# Side-chain swaps in a minibinder against shikimate kinase

Target, shikimate kinase: MSRLFYLIGPPGSGKRTVGLELTRLTGAALLDNHIINDPMFAAFGFTGQGDPPAEVWSFTRRLRALLLEAVAAAPAGVSHIFTNYLADLPGEAEMIGKFAALAEQRGATFVPVFLTCPTEELRRRMPLPERRARLKLTDPDTLQAVLDSKGVLPVPEGMLTLDTSRLSPEEAARAIMGHAEALALSSSNPHP

Starting binder, 92 residues: EKYKLAMLISKLKSEKQAKKVYKVFLKYAGVKPEGKKKVIELKKGSQVIVKVIKYVINIFAKGKNKKDIEEAKKEMKKAAEEAEKELKKKEQ

The two are predicted to dock like this:
């Protein structure tokens, strides 16, 4: 009945906007990186200029761990939405397994979704006002450098991929809901 | 680009499961869960959802203006018919 959505894609791919639409459709709690990062950035006095101090990441890691404990303990009927950019680097795919295990622990349907978007469209989105207002990456050339150096995790076989240059957030969220039902049906009757 | 299409095809284990998924798509589109095919009007485009045997076809069409949306809708319906035909052949 409850769902754990995991929206995976590069900066600007629409993870938050699709996540907000999923919340509107389901009431699922959107637990994006801002909930974790912003309190720690504020504590370190980081105002969005340059890179965050390297020391902040140990605190965000600890806060994330506590948040995941709370999610594991939440009432069974609560659905959650997590988001990440996963690079084409060793170990990045393990995050998918981590959230799959959390969903299993909760008895929730695990719904991983890759959001793709052509790099030129990502570059166009970077300077848009809503990103600046949320202290997100806004420089297209910095985005390009990140993608050139880190890449994007290749989509595992069988996982849903949605191109957000071709789908509105509303359309993507509805596609995800139909996919979530298909995943729930695939796991509802497992026999050895 | 005058219009954009996106197509998703879900393959289920059975026709019964495909019917459940079809109903979920209609539920979130705000439409009564009946029939095997629905064309749905959206704010900036259109959507068609088709249940075929153990498959559900979902096509989104988007355009920048009324003329482009109507052209996209025509192409969406054509693509849905072609996909339905191909999936029926595949299951023979």
């Amino acid at each position: 009945m409850s769902r754990l959505f995991y929206l995976i894609g590069p900066p600007g791919s629409g993870k938050r906007t699709v996540g907000l639409e999923l919340t509107r459709l389901t009431g699922a709690a959107l637990l994006d990186n801002h909930i974790i990062n912003d309190p720690m950035f504020a504590a370190f006095g980081f105002t969005g200029q340059g890179d965050p101090p390297a020391e902040v990441w140990s605190f965000t890691r600890r806060l994330r761990a506590l948040l995941l404990e709370a999610v594991a303990a939440a009432p069974a009927g609560v659905s959650h939405i997590f988001t990440n950019y996963l690079a084409d680097l060793p170990g990045e795919a393990e995050m998918i397994g981590k959230f799959a295990a959390l969903a299993e622990q909760r008895g929730a349907t695990f719904v991983p979704v890759f959001l793709t978007c052509p790099t030129e469209e990502l570059r166009r989105r970077m300077p848009l006002p809503e990103r600046r207002a949320r202290l997100k990456l806004t420089d297209p050339d910095t985005l390009q450098a990140v993608l050139d150096s880190k890449g994007v995790l290749p989509v595992p076989e069988g996982m849903l991929t949605l191109d957000t240059s071709r789908l509105s957030p509303e359309e993507a969220a509805r596609a995800i809901m139909g996919h979530a039902e298909a995943l729930a049906l695939s796991s509802s009757n497992p026999h050895p | 680009e005058k219009y954009k299409l996106a197509m998703l095809i879900s393959k289920l284990k059975s026709e019964k499961q495909a019917k459940k998924v079809y109903k979920v798509f209609l539920k979130y589109a705000g439409v009564k869960p009946e029939g095997k095919k629905k064309v749905i009007e959206l704010k900036k485009g259109s959507q068609v959802i088709v249940k075929v045997i153990k498959y559900v076809i979902n096509i989104f069409a988007k355009g920048k203006n009324k003329k482009d949306i109507e052209e996209a809708k025509k192409e969406m319906k054509k693509a849905a018919e072609e996909a339905e035909k191909e999936l029926k052949k595949k299951e023979q």

The site centers on a target helix running from about E171 to S186, together with the strand and loop before it. The binder faces it with its first helix, a loop and several strands. All structures and binding changes here are computed predictions, not measurements.

Each mutant is made from, and compared with, the incumbent: the best design so far, initially the starting binder.

## K62D

Binder K62, in strand 4, grazes target R166, L167, S168 and E171. Would K62D be predicted to bind less well than the incumbent?

Result: Yes, far less well. The mutant has no reliable pose and is dropped. Aspartate may be repelled by target E171.

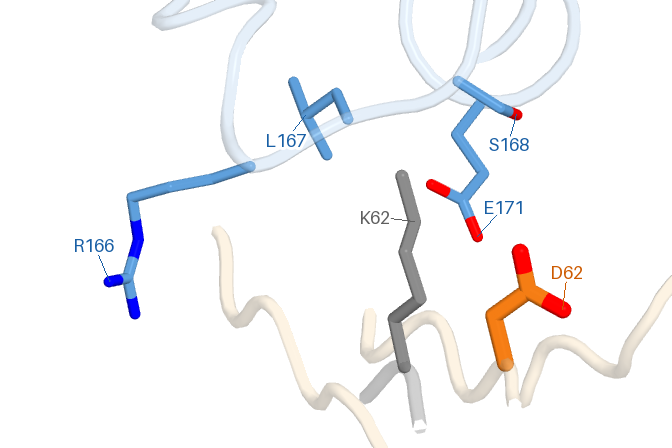
K62D beside target R166, L167, S168 and E171, with the old side chain gray, the new one orange and target residues blue. Throughout, dashed lines are the polar contacts of just the one model drawn; the description keeps to bonds found in a majority of the models.

## A29D

Binder A29, in helix 1, lightly touches target R174. True or false: A29D would cost some predicted binding.

Result: True, much predicted binding is lost, and alanine stays. No clear pose emerges. Despite the nearby arginine, this spot may not accommodate a larger, charged group.

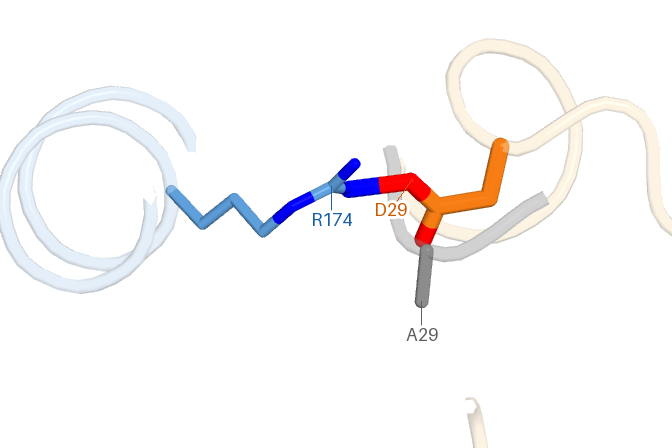
A29D beside target R174.

## K13T

Binder K13, in a loop, hydrogen-bonds to the backbone of target S186. Does K13T lose or gain predicted affinity?

Result: It loses a great deal in the prediction, so lysine stays. The mutant's placement is uncertain, but threonine may be too short to keep that bond.

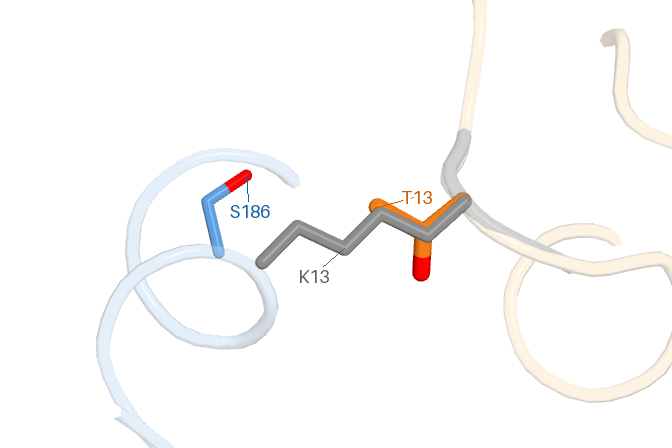
K13T laid onto the earlier design's pose, beside target S186.

## V21H

Binder V21, in helix 1, rests against target E181 and A182. How does V21H fare against the incumbent?

Result: It is predicted to fare far worse, with no dependable pose, and is discarded. A polar ring probably fits poorly so close to the target helix.

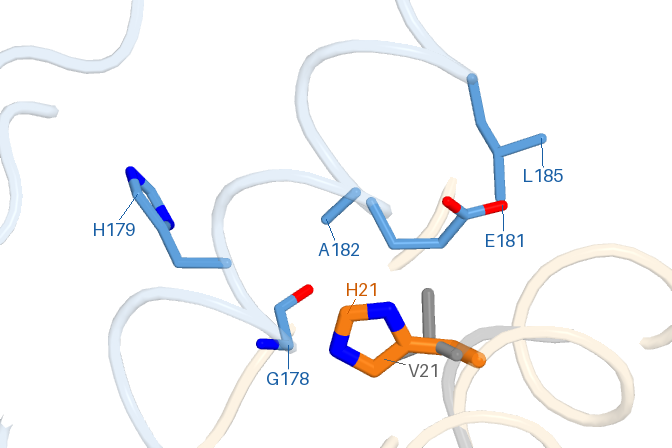
V21H laid onto the earlier design's pose, beside target G178, H179, E181, A182 and L185.

## Y28F

Binder Y28, in helix 1, lies against target L25 and M177. Is it true that Y28F leaves predicted binding unaffected?

Result: No, predicted binding drops sharply, and tyrosine stays. The mutant has no settled pose. Only a hydroxyl is removed, and the contacts do not explain its importance.

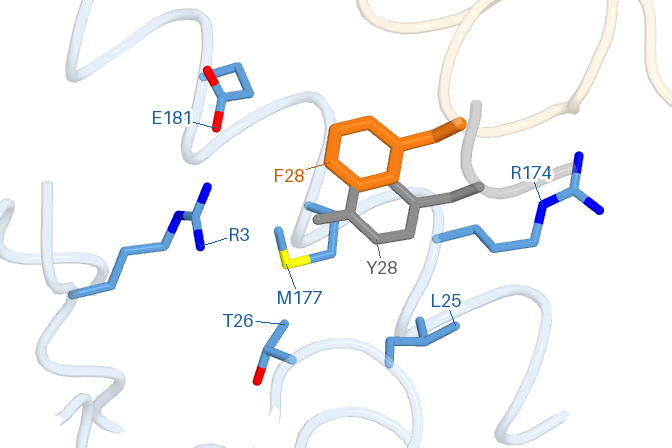
Y28F beside target R3, L25, T26, R174, M177 and E181.

## K20E

Binder K20, in helix 1, leans on target L185. Would K20E be expected to bind less well than the incumbent?

Result: Yes, far less well. It cannot be placed reliably and is dropped. The reversed charge may be repelled by nearby target E181.

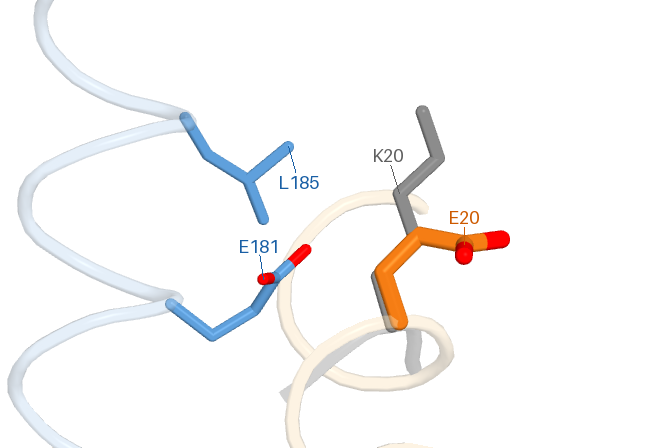
K20E beside target E181 and L185.

## Q47I

Binder Q47, in strand 3, just reaches target R174. True or false: Q47I would cost some modelled binding.

Result: True, the modelled loss is large, and glutamine stays. The pose is unresolved. A polar group may suit the arginine better, though so faint a contact explains little.

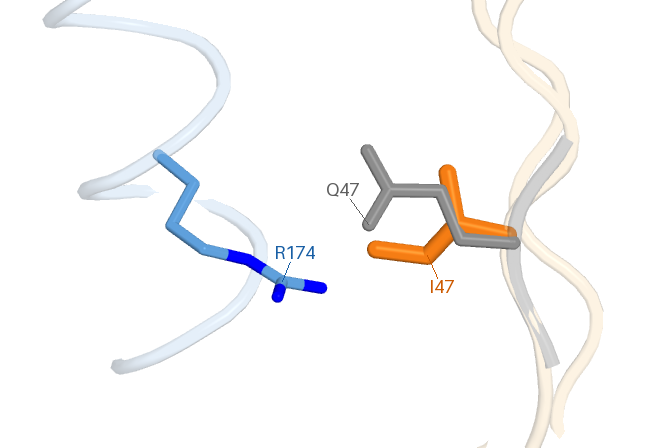
Q47I laid onto the earlier design's pose, beside target R174.

## L8I

Binder L8, in strand 1, packs against L162 in the target's strand. Does L8I lose or gain predicted affinity?

Result: It gains predicted affinity and becomes the incumbent. Binder I8 still meets target L162, so the benefit may come from a better-fitting shape of the same size.

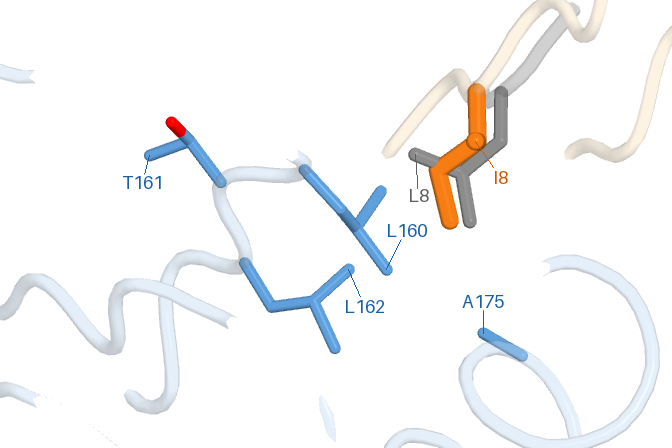
L8I beside target L160, T161, L162 and A175.

## I8V

Binder I8 now sits against target L162. How does I8V compare with the incumbent?

Result: It is predicted to fare far worse, with no trustworthy pose, and is discarded. One carbon smaller, valine may be too short to cover this hydrophobic patch.

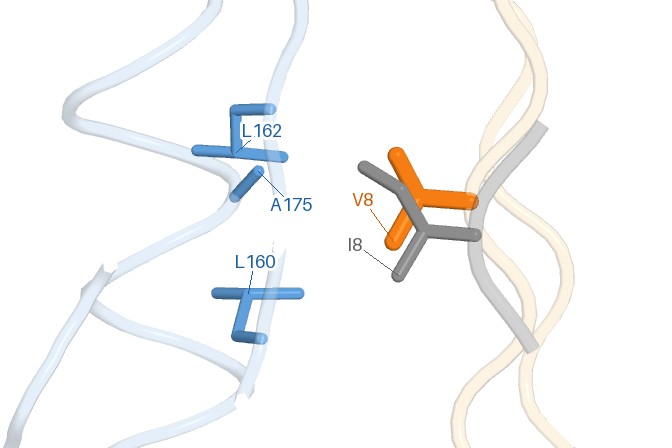
I8V beside target L160, L162 and A175.

## I8Y

This swap also replaces binder I8, which touches target L162. Is it true that I8Y leaves predicted binding unaffected?

Result: No, predicted binding drops, and isoleucine stays. Binder Y8 reaches target L162 and L167, but binder F25 loses contact with target A175. In this setting, the ring may fit only at a neighbor's expense.

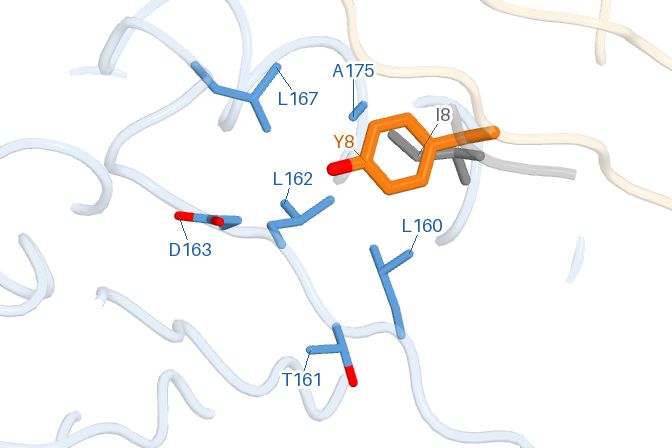
I8Y beside target L160, T161, L162, D163, L167 and A175.

## V21Y

Binder V21 contacts E181 and A182 on the target helix. Would V21Y be predicted to bind less well than the incumbent?

Result: Yes, far less well, and valine stays. No convincing pose is found. As with histidine, the likely problem is too little room for a ring.

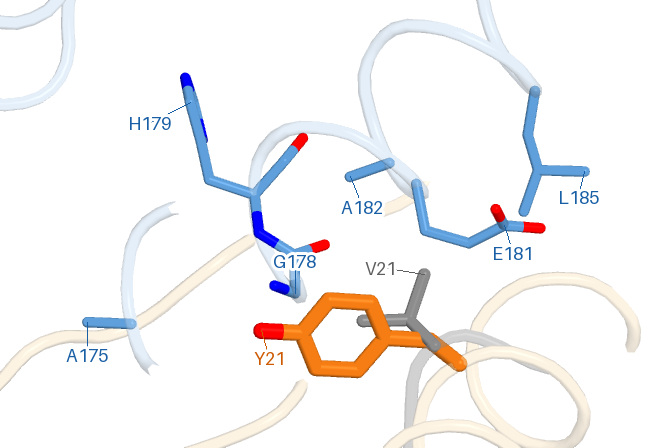
V21Y laid onto the earlier design's pose, beside target A175, G178, H179, E181, A182 and L185.

## Q17W

Binder Q17, in helix 1, rests on target L185. True or false: Q17W would cost some predicted binding.

Result: True, predicted binding falls steeply, and glutamine stays. The pose becomes uncertain. Tryptophan can pair well with leucine, but it may be too bulky here.

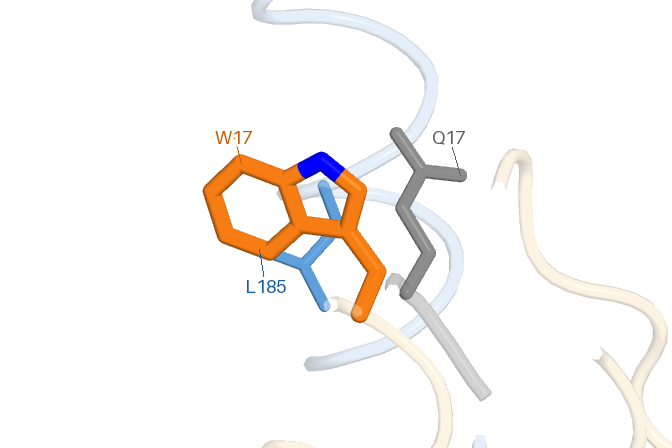
Q17W beside target L185.

## K4Y

Binder K4, in strand 1, hydrogen-bonds to the backbone of target S165 and lies against target R166. Does K4Y lose or gain predicted affinity?

Result: It gains a great deal in the prediction and becomes the incumbent, retaining I8. Binder Y4 gives up the hydrogen bond but still meets target R166, perhaps favorably because aromatic rings stack well with arginine.

Other contacts shift too. Binder I8 moves from target L162 to L160, and binder L12 gains target L185. Binder L5 loses its backbone hydrogen bond to target R166, and binder A6 leaves target L167. The gain may partly reflect this reseating.

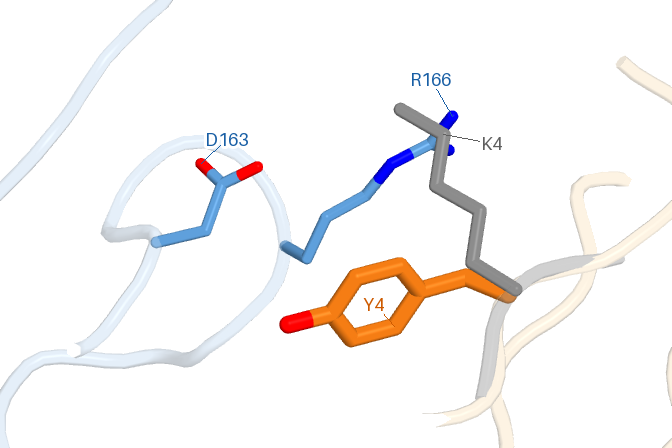
K4Y beside target D163 and R166, with the earlier binder laid onto the mutant's pose.

## I8Y alongside Y4

With Y4 in the binder, I8 touches target L160. How does I8Y fare against this incumbent?

Result: It is predicted to fare better and becomes the incumbent. Binder Y8 spans target L160 and L162 and hydrogen-bonds to the backbone of target T161. The same swap hurts when the binder has K4, so Y4 probably seats the strand where this ring can fit.

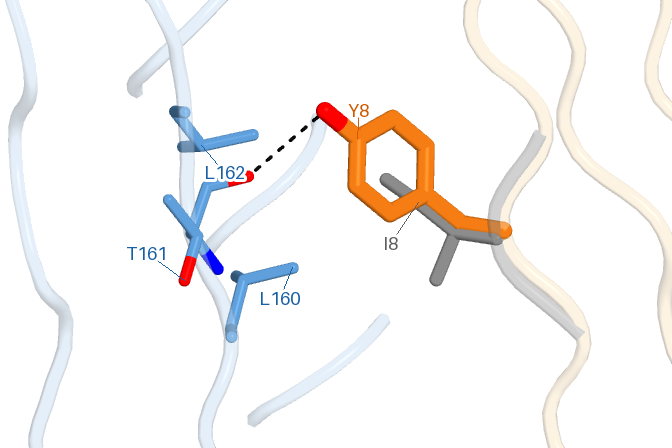
I8Y beside target L160, T161 and L162.

## K43I

Binder K43, in a loop, brushes target E171. Is it true that K43I leaves predicted binding unaffected?

Result: No, predicted binding drops sharply, and lysine stays. Binder I43 makes no consistent target contact, and binder K13 stops packing against target S186. The lysine may supply a longer-range attraction to the glutamate.

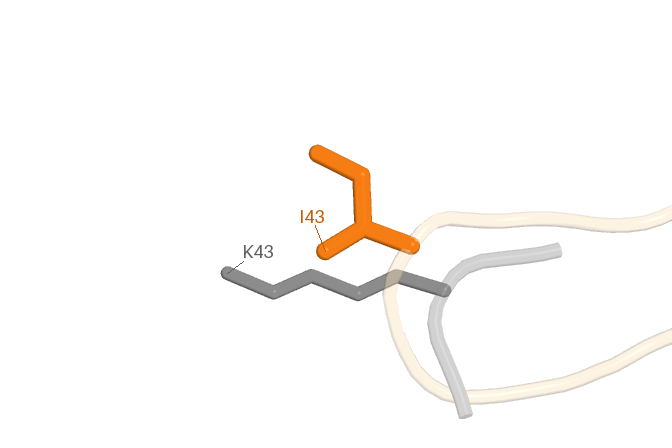
K43I with the earlier binder laid onto the mutant's pose and no target residue near enough to draw.

## The final design: K4Y/L8Y

The best design overall carries K4Y/L8Y and is predicted to bind far better than the start, with a confidently modelled interface.

Final binder: EKYYLAMYISKLKSEKQAKKVYKVFLKYAGVKPEGKKKVIELKKGSQVIVKVIKYVINIFAKGKNKKDIEEAKKEMKKAAEEAEKELKKKEQ

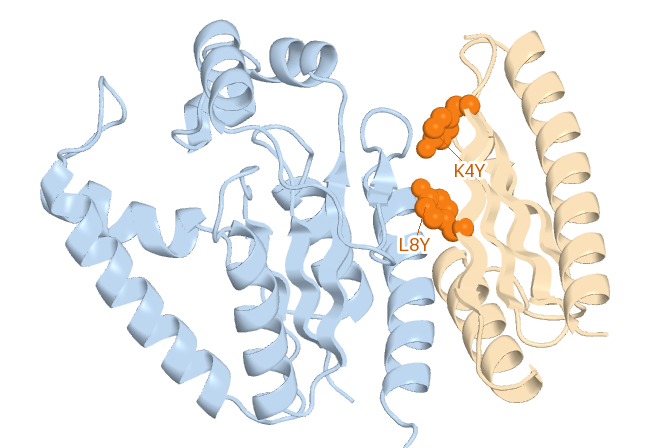
The whole final complex, with the target pale blue, the binder pale orange and the K4Y/L8Y side chains as orange spheres.

## What this target wants from a binder

The predictions favor two tyrosines on binder strand 1: Y4 against target R166, and Y8 across target L160 and L162, bonded to the T161 backbone. The second depends on the first. With K4 in the binder, isoleucine is the best residue tried at position 8.

Along the target helix, they favor a compact V21 in the binder, Y28 with its hydroxyl, Q17 and K20 beside target L185, and K13 reaching target S186. Binder L12, V24, F25, L42 and F60 add hydrophobic packing, though no swap tests them. Near target E171, lysine is preferred at binder positions 43 and 62, and K62 forms a salt bridge with that glutamate in the final model.

In the binder, the predictions argue against rings at 21, tryptophan at 17, valine at 8, threonine at 13, phenylalanine at 28, acidic side chains at 20, 29 or 62, and isoleucine at 43 or 47. Even a residue that scarcely meets the target can be costly to replace.